# Antibody substitutions against a DUF493 domain-containing protein

The target was a DUF493 domain-containing protein from Spirochaetaceae: MKQELQFPLIYDLRVIYGGVATEGISKITRLLKDLSIECCNEVIKPGGKPNLSRLAFSITLISKEQMDSLYSNLNSVPGIKWAT

The starting Fv, numbered sequentially along its heavy (H:) and light (L:) chains: VH: QVQLQQSGAELVRPGTSVKMSCKAAGYTFTNYDIGWIKQRPGHGLEWIGDIHPGTGAINYNEKFKVKATLTADTSSVTAYMQLSSLTSEDSAIYYCTRVDLATLGYWGQGTLVTVSA VL: DIVMTQSPSSLAMSVGQKVTLSCKSSQSLSIFGGGYNLLAWYQQKPGQSPKMLVYFASTRYSGVPDRFIGSGSGTDFTLTISSVQAEDLADYFCQQTYSINLTFGAGTKLELK

The predicted pose of the binder on its target:
Amino acid sequence: MKQELQFPLIYDLRVIYGGVATEGISKITRLLKDLSIECCNEVIKPGGKPNLSRLAFSITLISKEQMDSLYSNLNSVPGIKWAT
Amino acid sequence: QVQLQQSGAELVRPGTSVKMSCKAAGYTFTNYDIGWIKQRPGHGLEWIGDIHPGTGAINYNEKFKVKATLTADTSSVTAYMQLSSLTSEDSAIYYCTRVDLATLGYWGQGTLVTVSA
Amino acid sequence: DIVMTQSPSSLAMSVGQKVTLSCKSSQSLSIFGGGYNLLAWYQQKPGQSPKMLVYFASTRYSGVPDRFIGSGSGTDFTLTISSVQAEDLADYFCQQTYSINLTFGAGTKLELK
């Protein structure tokens, strides 16, 4: 069973942020920009709370290296509780 | 070197509360969530919830939302869990863990709680 | 919640035998179009806390012997112990990290004959 990733990959990155939504959007879009990851849409999803926001980002990943870098750097952003 | 040191075993009466601790060392406490897990003898593992000490954000498993209260004290580098209105079903080993995105590589040694009439 | 189903519930093996443990999830655990699979395996010996063996379905955790081999994707995962050692007597749990509401399988108990 072999599946190769194809790039560019358009992906819906979903984040649970432990804070207000606008702060989370700012931090994550800055990270995406620092990693040269194109983001065309940011969404505040329903079901969040004032200190637990549900966010989504439409991103384009151009390589496996960029994918790995994004996931690794998400872990170090203050306030991110979870991301897929 | 990451370490999570949990408080000692508790023998308590039904209807009371218990508060246990998880002292962290070897990393920046305010940067990572602390998660809590229940294990009953002969049963599996259940996620209780998690707290981010830096932001104070808490996520509870709905099953435990009334039972458990999670707190963290950044000055003592310690996370806490309080269990209320104890019953025999709360008798278990409770673990704390540091939540790295998608991995739980660091676990405390566990705190045994025994609820006995 | 994502339901994790492990099989078998227990099994007895001789030292040196190959063991294959199954874990199935009620939904796909793949992210980044299949780039990662958010499934972990843990070993728990009596009286000890769980130890991570594998994360991302197939990446061995630091210090874990080469005999522990995680594989699978999507909803179907296996942990293979290529040649069981006496110290491998333990309970083995799979766990998904796809959802913030983490869930574990019920476990497989591995015993020596």

All structures and binding effects here were predicted from computer models, not measured.

## H: tyrosine 32 to lysine

In CDR-H1, H:Tyr32 only grazed target Asn75. Replacing it with lysine was expected to help, and this design became the incumbent.

The lysine hydrogen-bonded to both the side chain and backbone of Asn75, probably because a flexible donor could reach oxygens the rigid ring could not. H:His52 also gained contact with target Gly79, although H:Leu101 and L:Thr97 gave up some contacts.

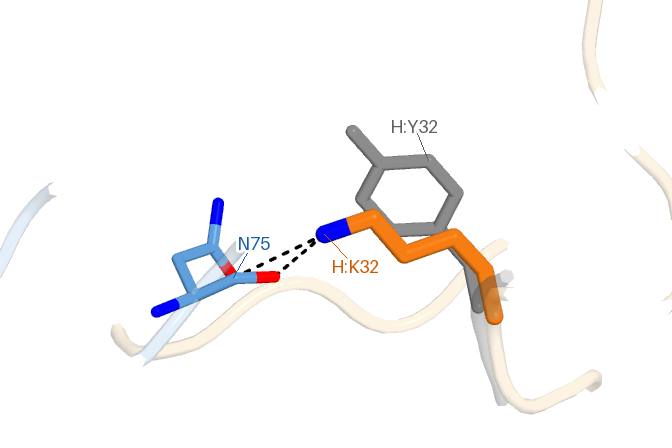
H: tyrosine 32 to lysine beside target Asn75, with the old side chain gray, the new one orange and the target blue. In every panel, a dashed line is a polar contact in that particular model; the description keeps to bonds found in a majority of the models.

## H: aspartate 100 to tyrosine

H:Asp100, in CDR-H3, also lay at the edge of target Asn75. Tyrosine here was strongly disfavored by the calculation.

The ring packed against Asn75, but H:His52 lost target Gly79 and H:Leu101 lost target Leu74. The added bulk may have displaced its neighbors.

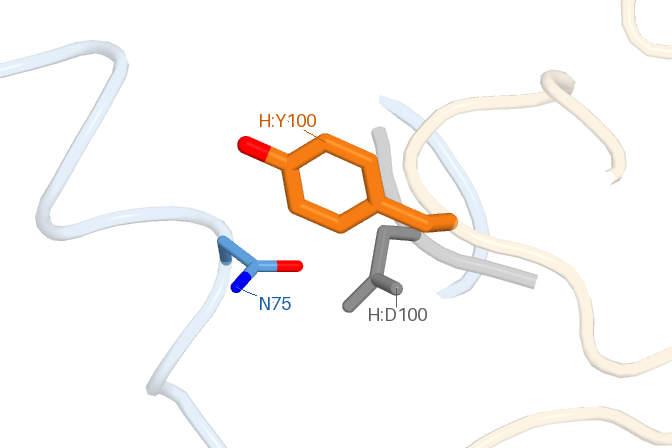
H: aspartate 100 to tyrosine, with target Asn75.

## L: phenylalanine 32 to valine

In CDR-L1, L:Phe32 rested against target Tyr11, Leu61, Met67 and Tyr71, and its backbone hydrogen-bonded to Tyr11. The valine substitution was predicted to be harmful.

Valine lost Leu61 and the hydrogen bond, while H:Leu101 and L:Phe56 lost their packing on Tyr71. Although hydrophobic, it was probably too short to fill this patch.

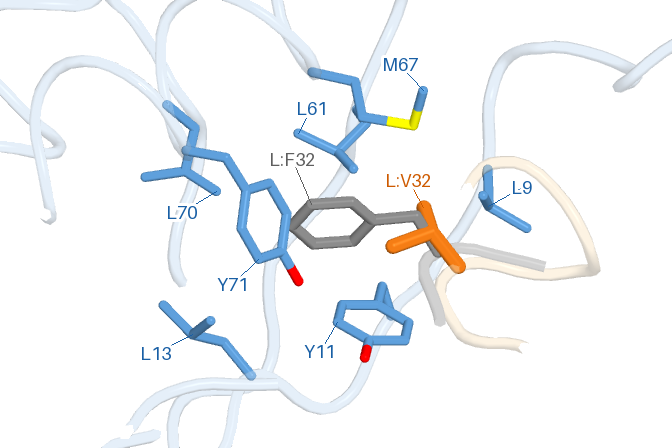
L: phenylalanine 32 to valine, with target Tyr11, Leu61, Met67 and Tyr71.

## L: tyrosine 98 to phenylalanine

L:Tyr98, in CDR-L3, hydrogen-bonded to target Arg14 and, through its backbone, to target Trp82. Phenylalanine was predicted to be harmless but no real gain, so the incumbent stayed.

Removing the hydroxyl broke the Arg14 bond and spared the backbone bond, suggesting that the Arg14 contact contributed little.

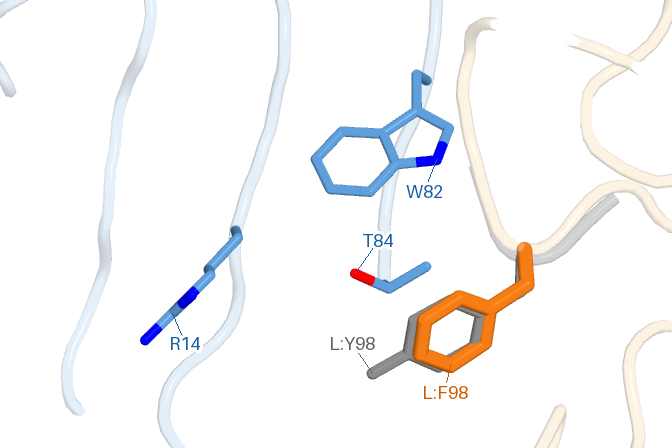
L: tyrosine 98 to phenylalanine, with target Arg14 and Trp82.

## H: alanine 57 to asparagine

H:Ala57, in CDR-H2, nestled against target Gly18 and Asn51, with a bond from its backbone to target Lys81. With asparagine, the design was less likely to bind, by the model.

Asparagine hydrogen-bonded to Lys81 and the Asn51 backbone, but alanine's packing disappeared, as did the bonds from H:His52 and H:Thr55 to the target backbone. A small side chain apparently let this loop sit closer.

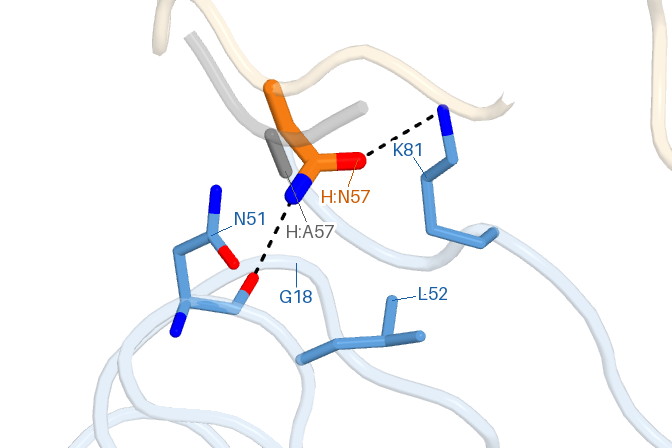
H: alanine 57 to asparagine, with target Gly18, Asn51 and Lys81.

## H: leucine 101 to serine

From CDR-H3, H:Leu101 packed among target Tyr71, Leu74, Asn75 and Trp82, and its backbone bonded to Asn75. Serine was expected to hurt badly.

The model could not place this antibody reliably. A small polar side chain presumably left the largely hydrophobic site between the target's helix and strand unfilled.

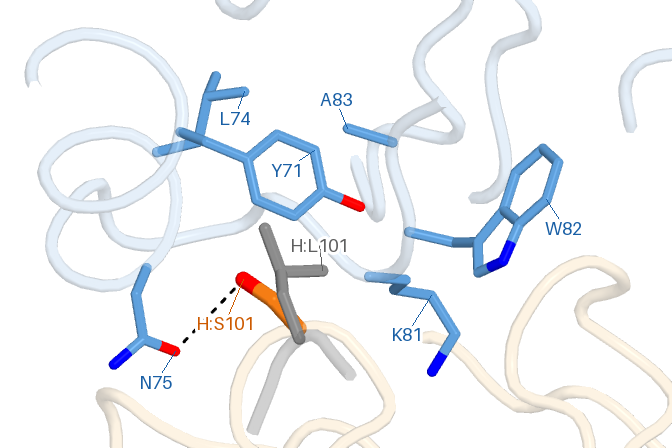
H: leucine 101 to serine, with target Tyr71, Leu74, Asn75 and Trp82.

## L: isoleucine 31 to valine

L:Ile31, in CDR-L1, touched target Tyr71 and Thr84. The calculation disfavored shortening it to valine.

Valine kept Thr84 but not Tyr71, and H:Ala57 lost target Asn51. Isoleucine's extra carbon seemed necessary to reach the tyrosine ring.

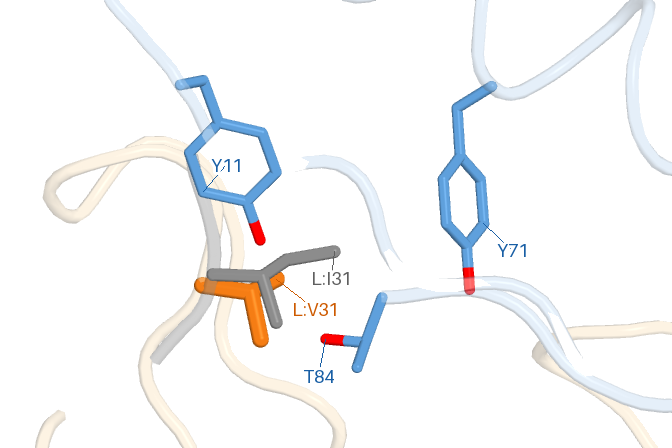
L: isoleucine 31 to valine, with target Tyr71 and Thr84.

## H: leucine 101 to histidine

Histidine next replaced the leucine lying among target Tyr71, Leu74, Asn75 and Trp82. This substitution was predicted to be harmful.

Histidine hydrogen-bonded to Tyr71, Asn75 and the backbone of target Ala83, and the light chain gained contacts with Trp82. However, the Leu74 packing vanished, and H:Lys32 and H:His52 lost hydrogen bonds. The new polar contacts apparently could not replace a good hydrophobic fit.

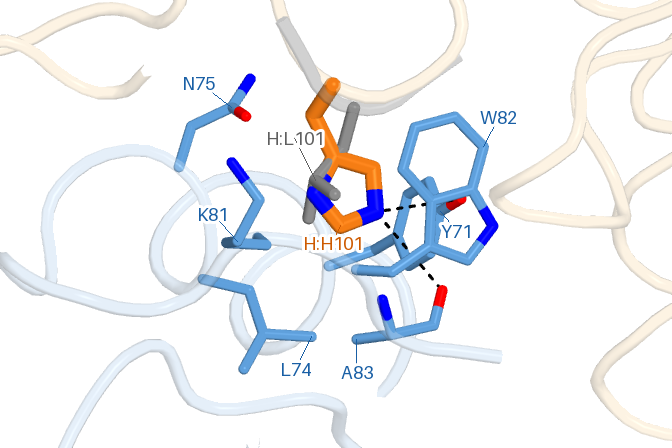
H: leucine 101 to histidine, with target Tyr71, Leu74, Asn75, Trp82 and Ala83.

## L: phenylalanine 32 to alanine

Alanine replaced the ring that spanned target Tyr11, Leu61, Met67 and Tyr71. By the model, this design was far less likely to bind.

Alanine reached only Tyr11 and Met67, and both H:Ala57 and H:Leu101 lost backbone bonds. The progression from phenylalanine through valine to alanine suggested that this patch rewarded side-chain volume.

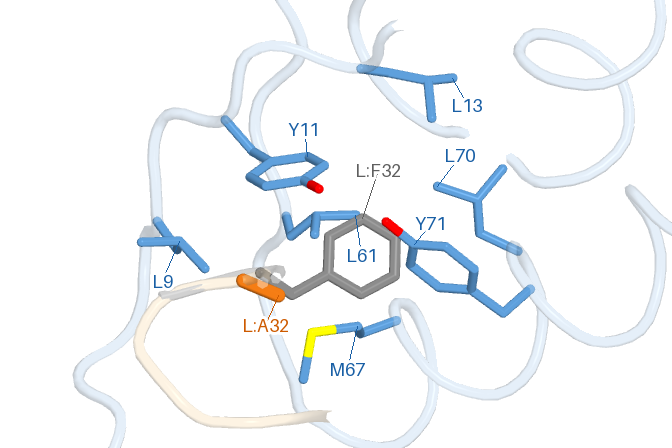
L: phenylalanine 32 to alanine, with target Tyr11, Leu61, Met67 and Tyr71.

## L: isoleucine 31 to glutamine

The isoleucine against target Tyr71 and Thr84 was exchanged for glutamine. A large loss of binding was predicted.

No dependable arrangement of the complex emerged. Taken with valine, this suggested that the position needed nonpolar character as well as reach.

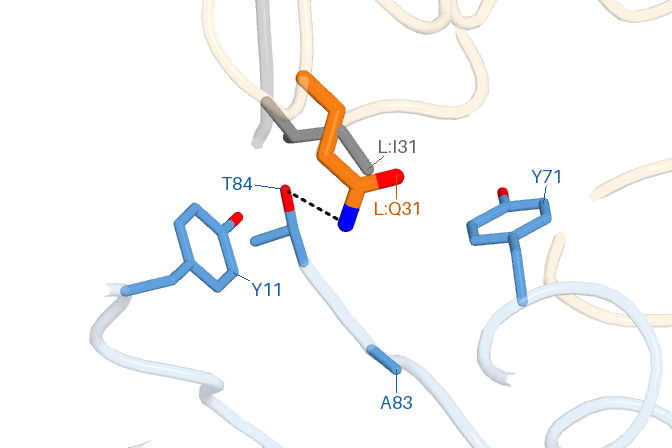
L: isoleucine 31 to glutamine, with target Tyr71 and Thr84.

## H: aspartate 100 to glutamine

Glutamine took the place of the aspartate that brushed target Asn75. It was expected to hurt.

Like tyrosine, it packed on Asn75 while H:Leu101 lost target Leu74. The bonds from H:His52 to target Gly79 and H:Ala57 to target Lys81 also broke. Aspartate's short length or its charge may have supported the surrounding loops.

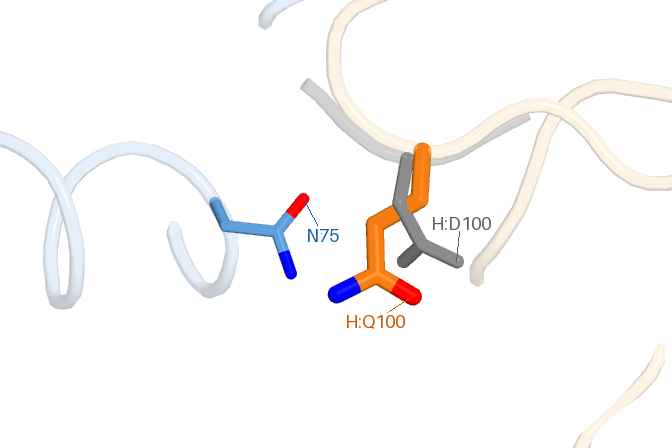
H: aspartate 100 to glutamine, with target Asn75.

## L: glycine 35 to proline

L:Gly35, in CDR-L1, made only glancing contact with target Leu5, Lys64 and Met67. Proline was heavily disfavored by the calculation.

The antibody's placement became uncertain. Glycine permits backbone angles that proline forbids, so the substitution may have distorted the loop carrying L:Ile31 and L:Phe32.

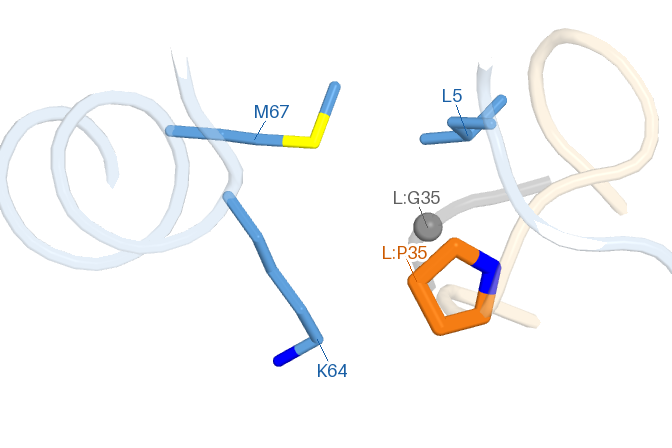
L: glycine 35 to proline, with target Leu5, Lys64 and Met67.

## L: leucine 38 to valine

L:Leu38, also in CDR-L1, lightly touched target Tyr71 and Thr84. Valine made binding less likely, by the model.

It still skimmed Tyr71 but no longer Thr84, while L:Phe32 gained target Leu13. These small shifts did not clearly explain the result.

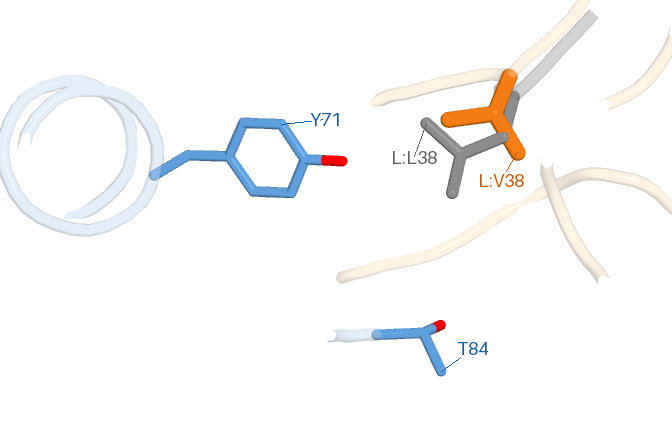
L: leucine 38 to valine, with target Tyr71 and Thr84.

## L: tyrosine 98 to histidine

Histidine replaced the tyrosine bonded to target Arg14 and Trp82. The substitution was predicted to be neutral and was not carried forward.

The Arg14 bond was lost, the backbone bond to Trp82 persisted, and L:Tyr36 gained packing on target Asp68. The ring's identity seemed to matter little.

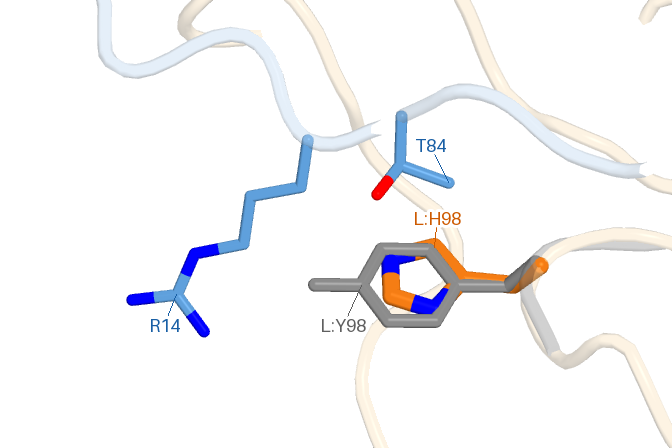
L: tyrosine 98 to histidine, with target Arg14 and Thr84.

## L: tyrosine 98 to lysine

Lysine was substituted for the same tyrosine, beside target Arg14 and Trp82. It was expected neither to help nor to hurt, and the incumbent remained.

Again only the backbone bond survived, with added packing elsewhere by L:Phe32 and L:Tyr36. Tolerance of a positive charge near an arginine suggested that this position worked mainly through its backbone.

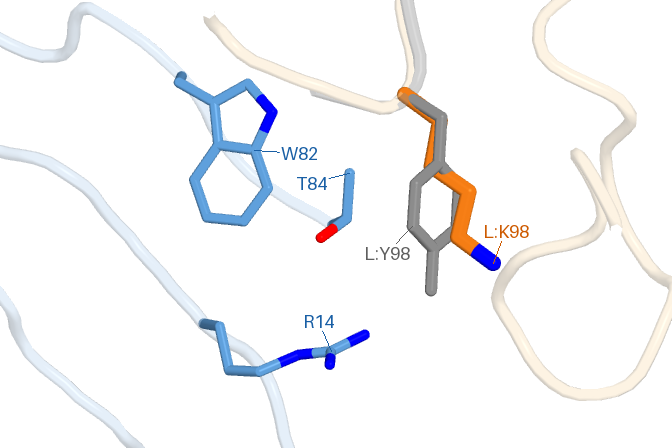
L: tyrosine 98 to lysine, with target Arg14 and Trp82.

## H: histidine 52 to tyrosine

In CDR-H2, H:His52 lay against target Gly79 and hydrogen-bonded to its backbone. The calculation favored tyrosine, and this design, retaining H:Lys32, became the incumbent.

Tyrosine preserved both interactions and extended the packing to target Gly18 and Pro78, although H:Thr55 stopped packing on Gly18. Glycine and proline offer surfaces that a ring can lie against, and the larger ring probably covered them better.

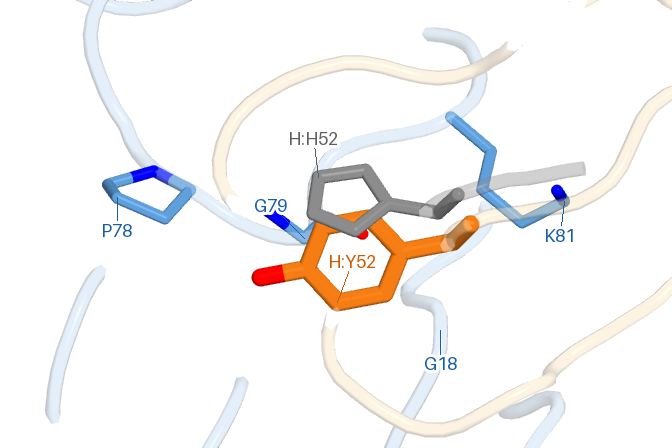
H: histidine 52 to tyrosine, with target Gly18, Pro78 and Gly79.

## H: aspartate 100 to histidine

In the new incumbent, H:Asp100 both packed on and hydrogen-bonded to target Asn75. Histidine was predicted to be very harmful.

It kept both interactions, yet H:Lys32 lost a bond to Asn75, H:Tyr52 lost target Pro78, and H:Ala57 lost its bond to target Lys81. Every replacement here was both larger and without the negative charge, so either property could have been responsible.

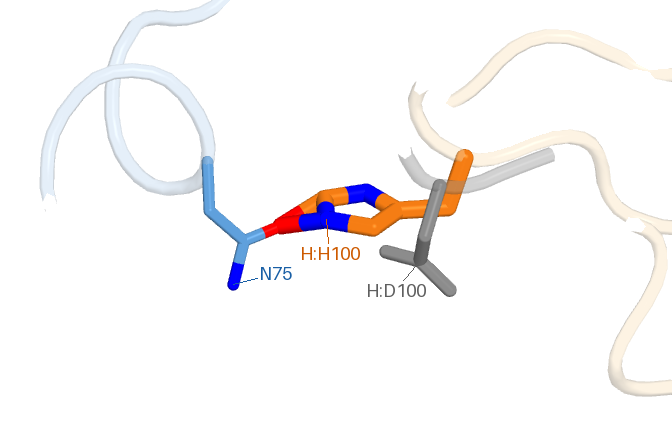
H: aspartate 100 to histidine, with target Asn75.

## H: threonine 55 to isoleucine

H:Thr55, in CDR-H2, hydrogen-bonded to the backbone of target Gly18. Isoleucine was expected to hurt substantially.

It packed on Gly18 and target Asn51 but had no hydroxyl to make the bond, and H:Asp100 and L:Tyr36 also lost contacts. Covering a polar backbone group without bonding to it was probably costly.

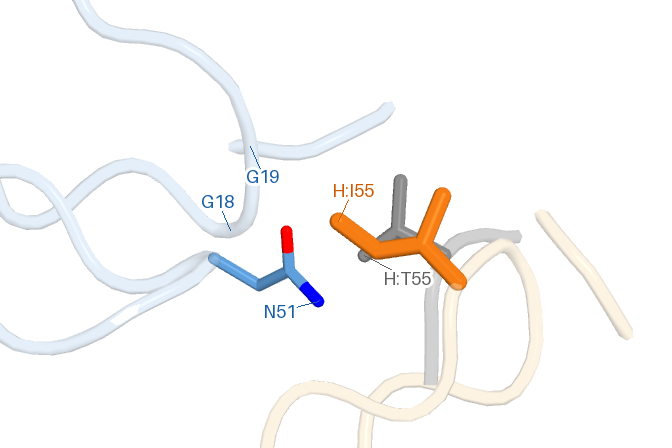
H: threonine 55 to isoleucine, with target Gly18 and Asn51.

## The best design and what the target wants

The best design combined H: tyrosine 32 to lysine with H: histidine 52 to tyrosine. It was predicted to be far more likely to bind than the start, with moderate confidence in the modelled interface.

Its sequence was: VH: QVQLQQSGAELVRPGTSVKMSCKAAGYTFTNKDIGWIKQRPGHGLEWIGDIYPGTGAINYNEKFKVKATLTADTSSVTAYMQLSSLTSEDSAIYYCTRVDLATLGYWGQGTLVTVSA VL: DIVMTQSPSSLAMSVGQKVTLSCKSSQSLSIFGGGYNLLAWYQQKPGQSPKMLVYFASTRYSGVPDRFIGSGSGTDFTLTISSVQAEDLADYFCQQTYSINLTFGAGTKLELK

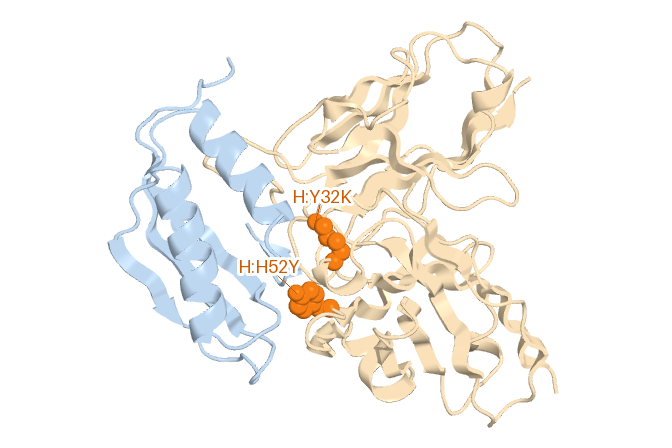
The final complex, with the target pale blue, the binder pale orange and the side chains that differ from the start as orange spheres.

The predictions favored a well-filled hydrophobic center around target Tyr71: leucine at H:101 reaching Leu74 and Trp82, isoleucine at L:31, and a large aromatic at L:32 spanning Tyr11, Leu61 and Met67.

Around that center, they favored a flexible donor at H:32 for target Asn75, a broad ring at H:52 over target Pro78 and Gly79, and a hydroxyl at H:55 for the target Gly18 backbone. H:Asp33 and H:Asp50 formed salt bridges with target Lys81, though neither was varied. L:98 tolerated every side chain tried.

The calculations argued against smaller or polar residues in the center, added bulk at H:Ala57, and replacing H:Asp100, L:Gly35 or L:Leu38 merely because their contacts looked slight. Above all, they disfavored gaining a local contact at the expense of the neighboring ones.